# Substitutions in a minibinder against a bacterial ester cyclase

Target ester cyclase: MTDHRQRTQDINDRTYAAWNAHDPDAVAAVFAEDAVVREIGSPIESHGRAAVRARAVALLTAFPDFHLERVELIIDGDRHADRWILTGTHQGELFGIPPTGRRVRIEGATFTRMGPDGLVAEDVHLSDLAGLMAQLSG

Starting binder, 92 residues: MIYMILLFMLSQITATVFANYPDASLDELLEKILKYFKKLLKMYGLLDLYEEIKKEAKKEAKKAKNREELKKMAKEVAKKAVKKYEKEMEAQ

Predicted structure:
């Protein structure tokens, strides 16, 4: 009973550690096999661990110095929400956009639902896309 | 600003479609790109632009010889349509 909050905290800690270790396999491993990752403002979803891994590879390739800072974490049962800051230098292709060499600092939030297996079943990201575009453009 | 976001998202749509459908014909790729782009326009309250974009994209896609040309043509069609829309809104 009292362990549910700690398990959620542990999974969230693993997620940040995996991203900051630049380890796409570790990122994918926190997700359930049939997990879904959605982004507000994008019609594109990632379905399943393979798609989650591919998304991680794409982001870590675009930003070889990718860093994710957790600003706040709120836990409510099998759901949690965190606010984060993403920093990196755009040194690789980002979804067809050639590298600009520009450094970005993007704030965002993620709403997460845990599955019965204790892994992430769904992530919904809300990212500062306008900020990203402005920073990449100059 | 919305114009820049739409073009960025179109680039993401195109890259995703190409990755997910490695054996698809250019016509099949275009149909999938248009389906996602329609959803994108709806999300941003710009669905009124879709029919013009679809018509021009199909016309221009007949000229594309490979995936890179298709990507370039899709981007240019969307760019033109959004700029025209912005100009029309300023005139009102």
């Amino acid at each position: 009973m009292t362990d549910h909050r700690q398990r959620t905290q542990d999974i969230n800690d693993r997620t940040y550690a995996a991203w900051n270790a630049h380890d796409p396999d570790a990122v994918a491993a926190v997700f359930a096999e049939d997990a879904v990752v959605r982004e507000i403002g994008s019609p594109i979803e990632s379905h399943g661990r393979a798609a989650v891994r591919a998304r991680a590879v794409a982001l870590l390739t675009a930003f070889p110095d990718f860093h994710l800072e957790r600003v706040e974490l709120i836990i409510d049962g099998d759901r949690h929400a965190d606010r984060w800051i993403l920093t990196g230098t755009h040194q690789g292709e980002l979804f067809g956009i050639p590298p600009t060499g520009r450094r970005v600092r993007i704030e965002g939030a993620t709403f997460t639902r845990m599955g019965p297996d204790g892994l992430v079943a769904e992530d919904v990201h809300l990212s500062d896309l306008a900020g990203l575009m402005a920073q990449l453009s100059g | 600003m919305i114009y820049m976001i739409l073009l960025f998202m179109l680039s993401q749509i195109t890259a995703t479609v190409f990755a997910n459908y490695p054996d698809a014909s250019l016509d099949e790729l275009l149909e999938k790109i248009l389906k996602y782009f329609k959803k994108l326009l709806k999300m941003y309250g710009l669905l009124d632009l879709y029919e013009e974009i679809k018509k021009e994209a199909k016309k221009e896609a007949k000229k594309a010889k490979n995936r890179e040309e298709l990507k370039k043509m899709a981007k240019e069609v969307a760019k033109k349509a959004v700029k025209k829309y912005e100009k029309e809104m300023e005139a009102q």

The site spans two target loops, one around Pro43 and one around Phe95, and a helix carrying Met133. The binder's first helix touches all three, while its second helix lies against the target's Gly41 to Ile44. All structures and binding effects described here are predicted, and none has been measured.

## Round 1: asparagine at 15, arginine at 71

Asparagine in place of Ala15, with arginine in place of Lys71, leaves predicted binding about the same. Ala15 rests on target Phe95, which asparagine only grazes, and position 71 has little contact either way. The starting design remains the parent, the best design so far.

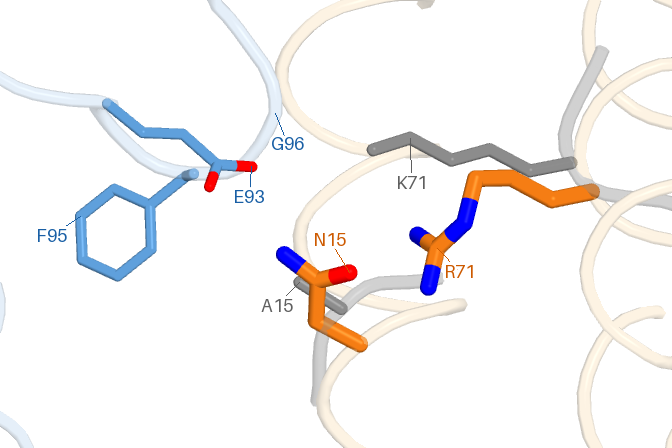
Binder positions 15 and 71, with the old side chains in gray, the new asparagine and arginine in orange, and target Glu93, Phe95 and Gly96 in blue. Here and below, any dashes link polar atoms that lie close in one sampled model; some don't hold up in repeat predictions, and the text doesn't count them.

## Round 2: asparagine at 8, leucine at 13

Asparagine in place of Phe8, with leucine in place of Ile13, is predicted to weaken binding greatly. Phe8 lies among target Leu94, Phe95, Ile97 and Met133, and Ile13 meets target Pro43 and Ile44. The variant cannot be placed reliably and is dropped. A small polar residue probably suits that hydrophobic cluster poorly, though neither substitution is tested alone.

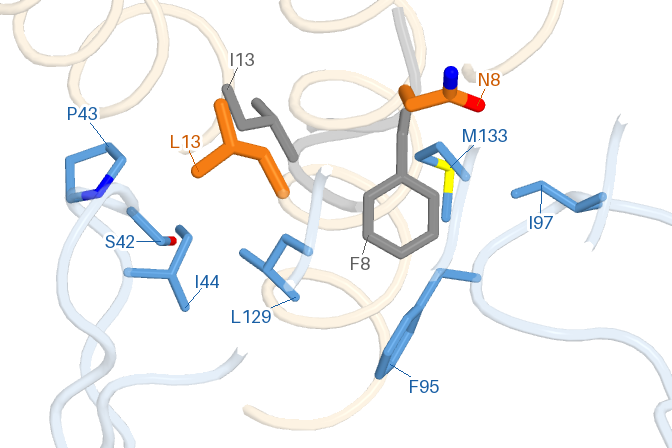
Binder Asn8 and Leu13 with target Pro43, Ile44, Phe95 and Met133.

## Round 3: isoleucine at 1 and 39

Isoleucine in place of both Met1 and Lys39 is computed to be highly unfavorable. Met1 only brushes the target helix around Met133, and Lys39 only brushes target Pro43. Such faint contacts do not explain why the variant lacks a dependable bound model. The parent stays.

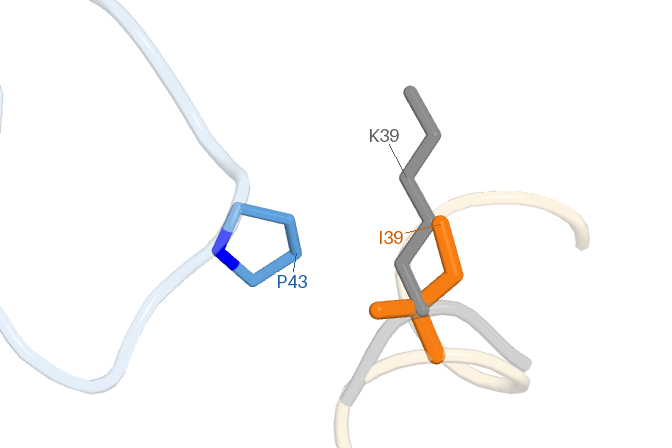
Isoleucine in place of Lys39, with target Pro43.

## Round 4: phenylalanine at 71

Phenylalanine in place of Lys71 is neutral by the score and is not kept. The lysine, on the fourth helix, skims target Glu93 and Gly96, and the ring finds no lasting partner. This position appears peripheral.

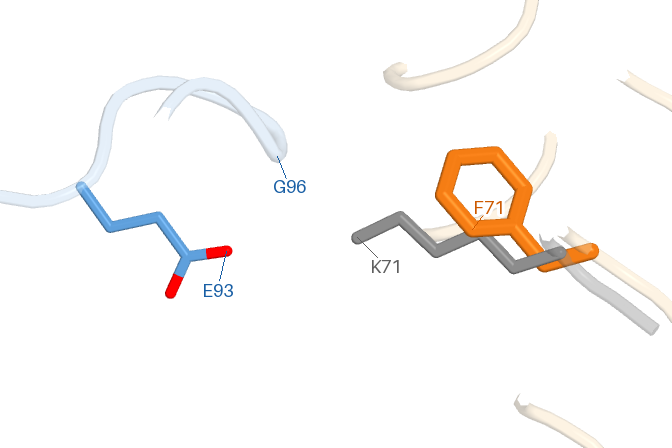
Phenylalanine in place of Lys71, with target Glu93 and Gly96.

## Round 5: arginine at 9

Arginine in place of Met9 is predicted to strengthen binding greatly. Methionine, on the first helix, touches target Ser42. Arginine also reaches target Gly41 and Leu129, forms a salt bridge with Glu39 and hydrogen bonds to the Ile40 backbone. Nearby, binder Gln12 gains a hydrogen bond to target Glu39, while binder Met43 and Tyr44 lose some hold on the loop. A long, positive hydrogen bond donor seems well matched to an acid beside accessible backbone. This variant becomes the parent.

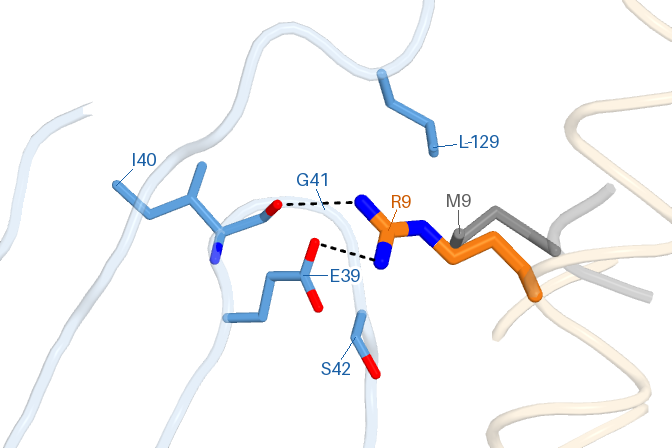
Arginine in place of Met9, with target Glu39, Ile40, Gly41, Ser42 and Leu129.

## Round 6: alanine at 11

Alanine in place of Ser11 is predicted to impair binding severely and is discarded. Both residues touch target Phe95, but only serine hydrogen bonds to its backbone. The salt bridge from binder Lys75 to target Glu93 also disappears, so the cost may extend beyond one hydrogen bond.

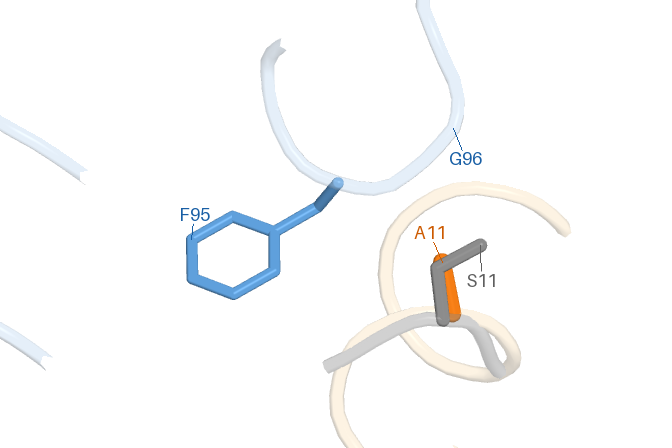
Alanine in place of Ser11, with target Phe95 and Gly96.

## Round 7: leucine at 4, serine at 16

Leucine in place of Met4, with serine in place of Thr16, is inferior by the score. Leucine keeps target Met133 but loses Ile97, while serine touches target Ile44 as threonine does. Either shorter reach at 4 or the missing methyl at 16 could be responsible. Neither is kept.

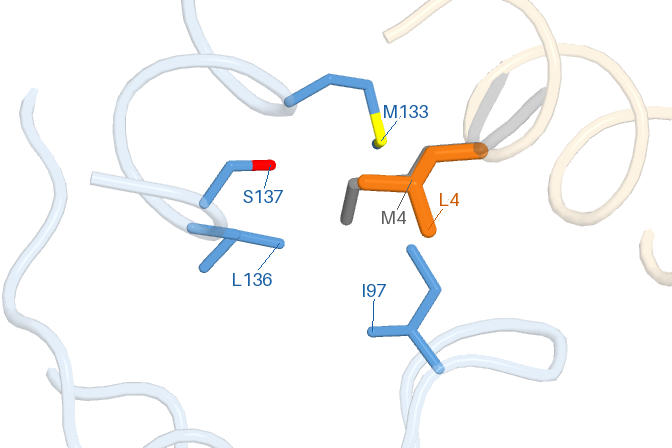
Leucine in place of Met4, with target Ile97 and Met133.

## Round 8: tyrosine at 8, glutamate at 12

Tyrosine in place of Phe8, with glutamate in place of Gln12, is predicted to boost binding. Tyrosine keeps the ring's hydrophobic partners. Glutamate still touches target Phe95 and adds a salt bridge to Arg55, but exchanges the hydrogen bond to target Glu39 for a close approach of like charges. Binder Arg9 also loses its bridge to that acid. The new charge pair may outweigh these costs, although tyrosine could contribute too. Both substitutions enter the parent.

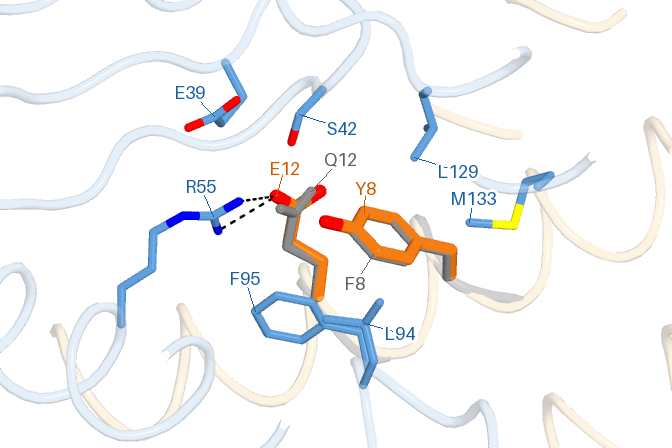
Binder Tyr8 and Glu12 with target Glu39, Arg55, Phe95 and Met133.

## Round 9: serine at 1

With serine in place of Met1, predicted binding is essentially unchanged. Methionine lies against target Met133 and Ala134, whereas serine hardly reaches Met133, suggesting that these terminal contacts are dispensable. The parent keeps methionine.

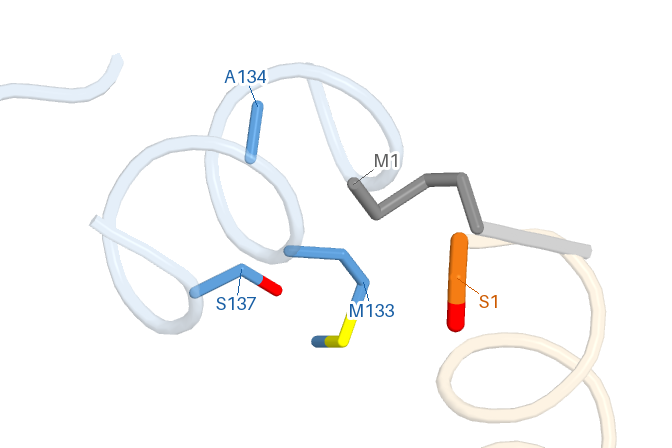
Serine in place of Met1, with target Met133, Ala134 and Ser137.

## Round 10: leucine at 8

Leucine in place of Tyr8 is predicted to diminish binding sharply. Leucine retains target Leu94, Phe95, Ile97 and Leu129 but misses Met133. Binder Met1 also leaves the target helix, and Arg9 loses a hydrogen bond to the backbone of target Gly41. An aromatic ring probably fills this space better, and tyrosine stays.

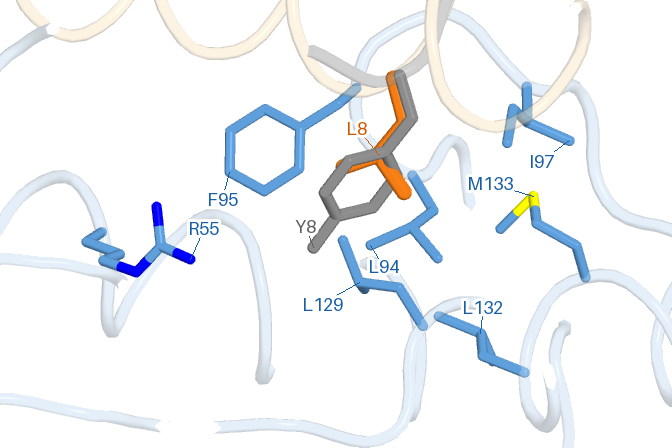
Leucine in place of Tyr8, with target Leu94, Phe95, Ile97, Leu129 and Met133.

## Round 11: threonine at 12, tyrosine at 40

Threonine in place of Glu12, with tyrosine in place of Leu40, is computed to be unfavorable. Threonine gives up the bridge to target Arg55, while either residue at 40 touches target Pro43. Binder Arg9 regains its bridge to target Glu39 but loses its backbone hydrogen bonds. These polar losses are a plausible cause, though the substitutions are not separated. Both are dropped.

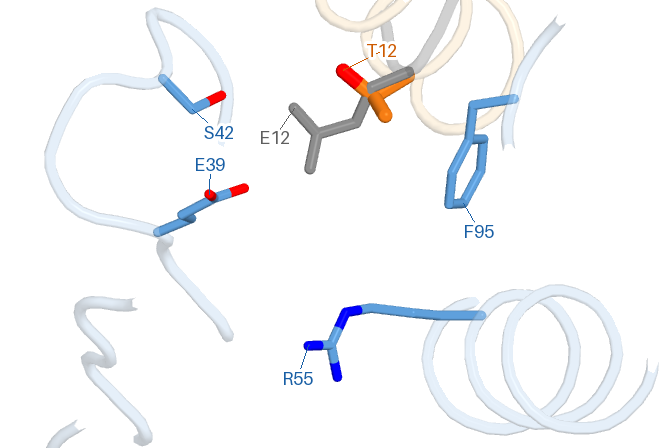
Threonine in place of Glu12, with target Glu39, Arg55 and Phe95.

## Round 12: leucine at 13, arginine at 36

Leucine in place of Ile13, with arginine in place of Tyr36, is predicted to weaken binding. Tyr36, on the second helix, covers target Pro43 and Ile44, whereas arginine only grazes Pro43. Leucine adds contact with target Ile44, so the missing ring is the likelier, though unproven, cause. The parent stands.

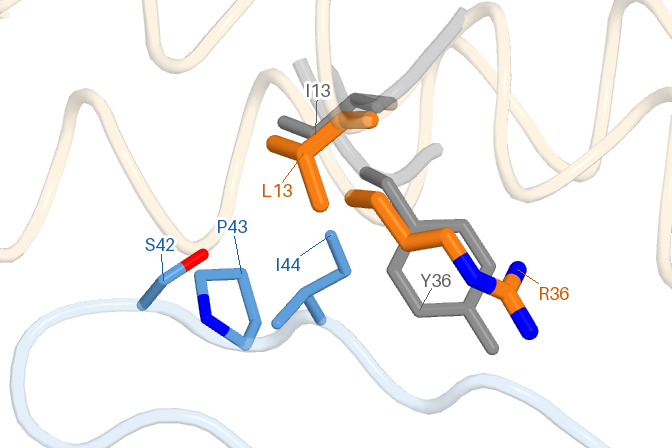
Binder Leu13 and Arg36 with target Ser42, Pro43 and Ile44.

## Round 13: threonine at 11

Threonine in place of Ser11 is level with the parent by the score and is not adopted. It lacks serine's hydrogen bond to target Phe95, yet touches both Phe95 and Gly96. That bond therefore seems replaceable, perhaps by extra packing that alanine cannot offer.

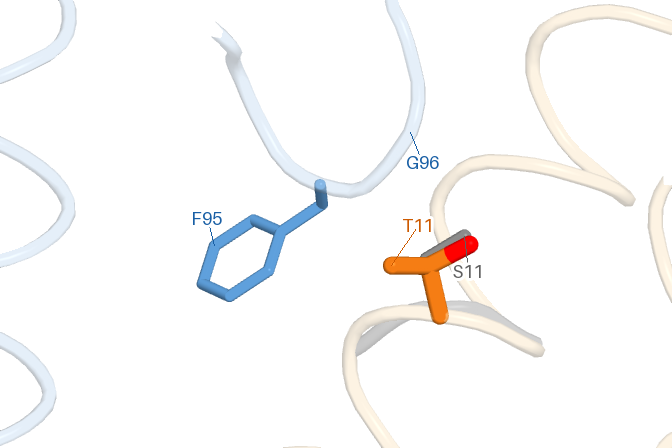
Threonine in place of Ser11, with target Phe95 and Gly96.

## Round 14: phenylalanine at 16

Phenylalanine in place of Thr16 is far inferior by the score and is set aside. Contact with target Ile44 persists, but binder Met4, Ile5 and Arg9 lose their packing against target Ile97, Met133 and Gly41, respectively. The bulky ring may shift the first helix.

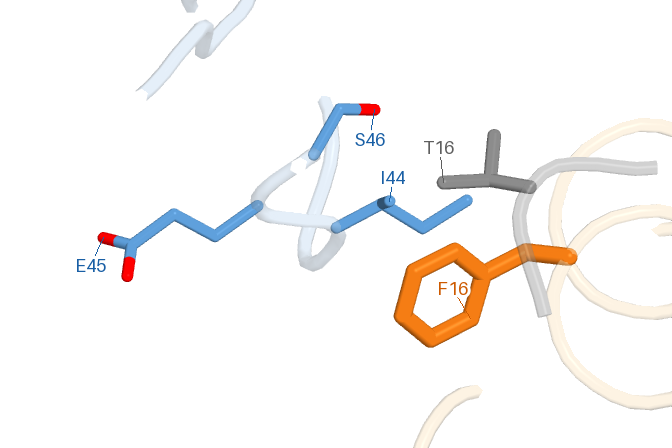
Phenylalanine in place of Thr16, with target Ile44, Glu45 and Ser46.

## Round 15: methionine at 16

Methionine in place of Thr16 is predicted to impair binding. It keeps target Ile44 and also reaches Arg55, so lost contacts do not explain the result. A long, flexible chain may be costly to accommodate here. Threonine remains.

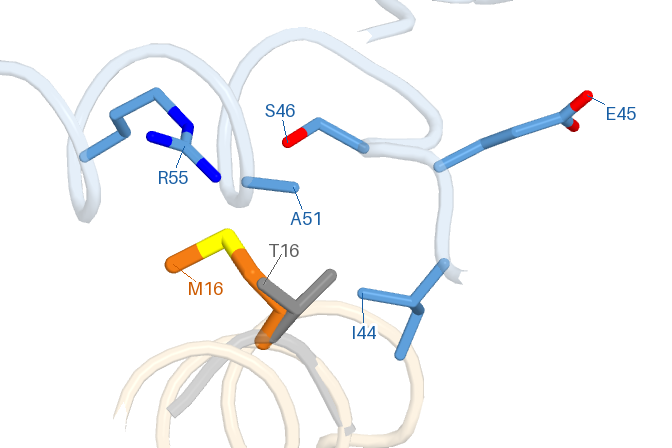
Methionine in place of Thr16, with target Ile44, Ala51 and Arg55.

## Round 16: tryptophan at 36

Tryptophan in place of Tyr36 is computed to be strongly unfavorable and is not kept. The larger ring holds target Pro43 but loses Ile44, and binder Met4 and Tyr8 both lose target Ile97. Extra bulk on one loop may unseat the binder from the other.

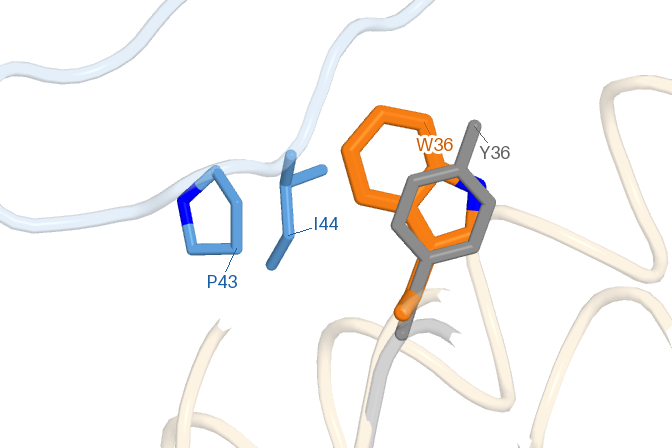
Tryptophan in place of Tyr36, with target Pro43 and Ile44.

## Round 17: leucine at 5

Leucine in place of Ile5 makes little difference to predicted binding. It keeps target Leu129 and Met133 while losing Ala130, so either hydrophobic shape appears adequate. The parent retains isoleucine.

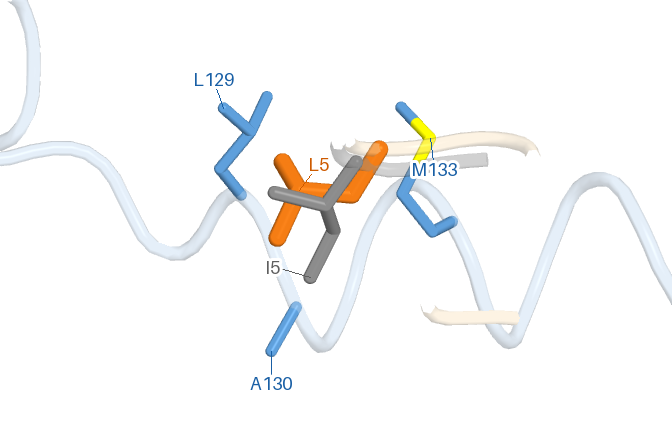
Leucine in place of Ile5, with target Leu129, Ala130 and Met133.

## Round 18: tyrosine at 16

Tyrosine in place of Thr16 is predicted to diminish binding greatly and is discarded. It still touches target Ile44, but binder Arg9, Glu12 and Ala19 lose packing against target Gly41, Arg55 and Ala51, respectively. As with phenylalanine, crowding is a likely explanation.

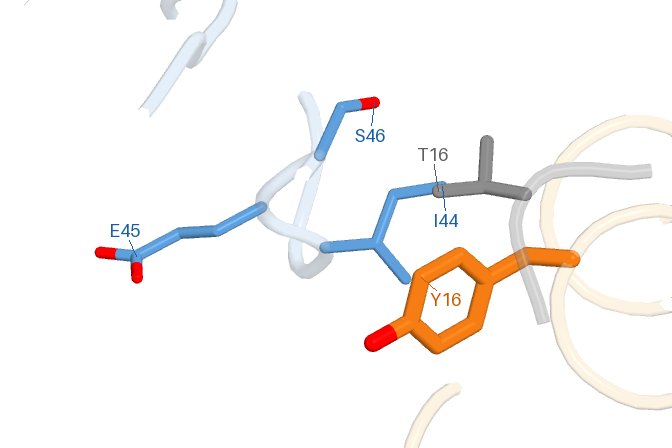
Tyrosine in place of Thr16, with target Ile44, Glu45 and Ser46.

## The resulting design

The best design comes from round 8 and carries Tyr8, Arg9 and Glu12. It is far superior to the start by the score, and its interface is modelled with confidence.

Its sequence: MIYMILLYRLSEITATVFANYPDASLDELLEKILKYFKKLLKMYGLLDLYEEIKKEAKKEAKKAKNREELKKMAKEVAKKAVKKYEKEMEAQ

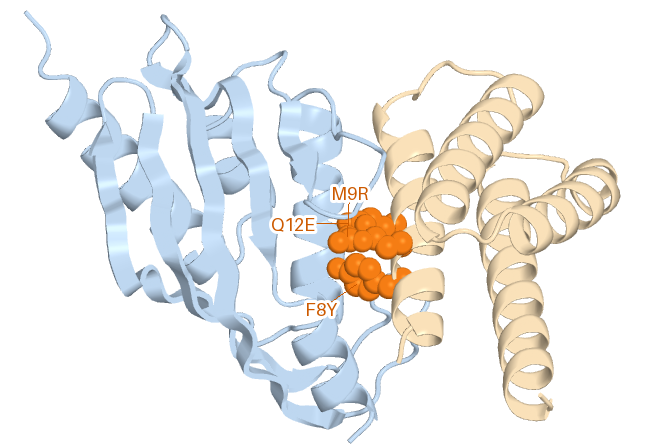
The whole complex, with the target in pale blue, the binder in pale orange, and binder Tyr8, Arg9 and Glu12 as orange spheres.

## What this target wants from a binder

The predictions favor a first helix with an aromatic ring at 8, set among target Leu94, Phe95, Ile97, Leu129 and Met133 and supported by hydrophobic residues at 4 and 5. Arginine at 9, donating hydrogen bonds to the target backbone at Ile40 and Gly41, is the clearest single gain. Glutamate at 12, facing target Arg55, is favored together with Tyr8. Position 11 accepts serine or threonine beside target Phe95. Against the target's Pro43 and Ile44 loop, compact threonine at 16 and tyrosine at 36 fare best among the residues tried.

The predictions argue against leucine at 8, alanine at 11, long or aromatic side chains at 16, and tryptophan at 36. They also disfavor paired isoleucines at 1 and 39, for reasons that remain unclear, and show no gain from the substitutions at 71.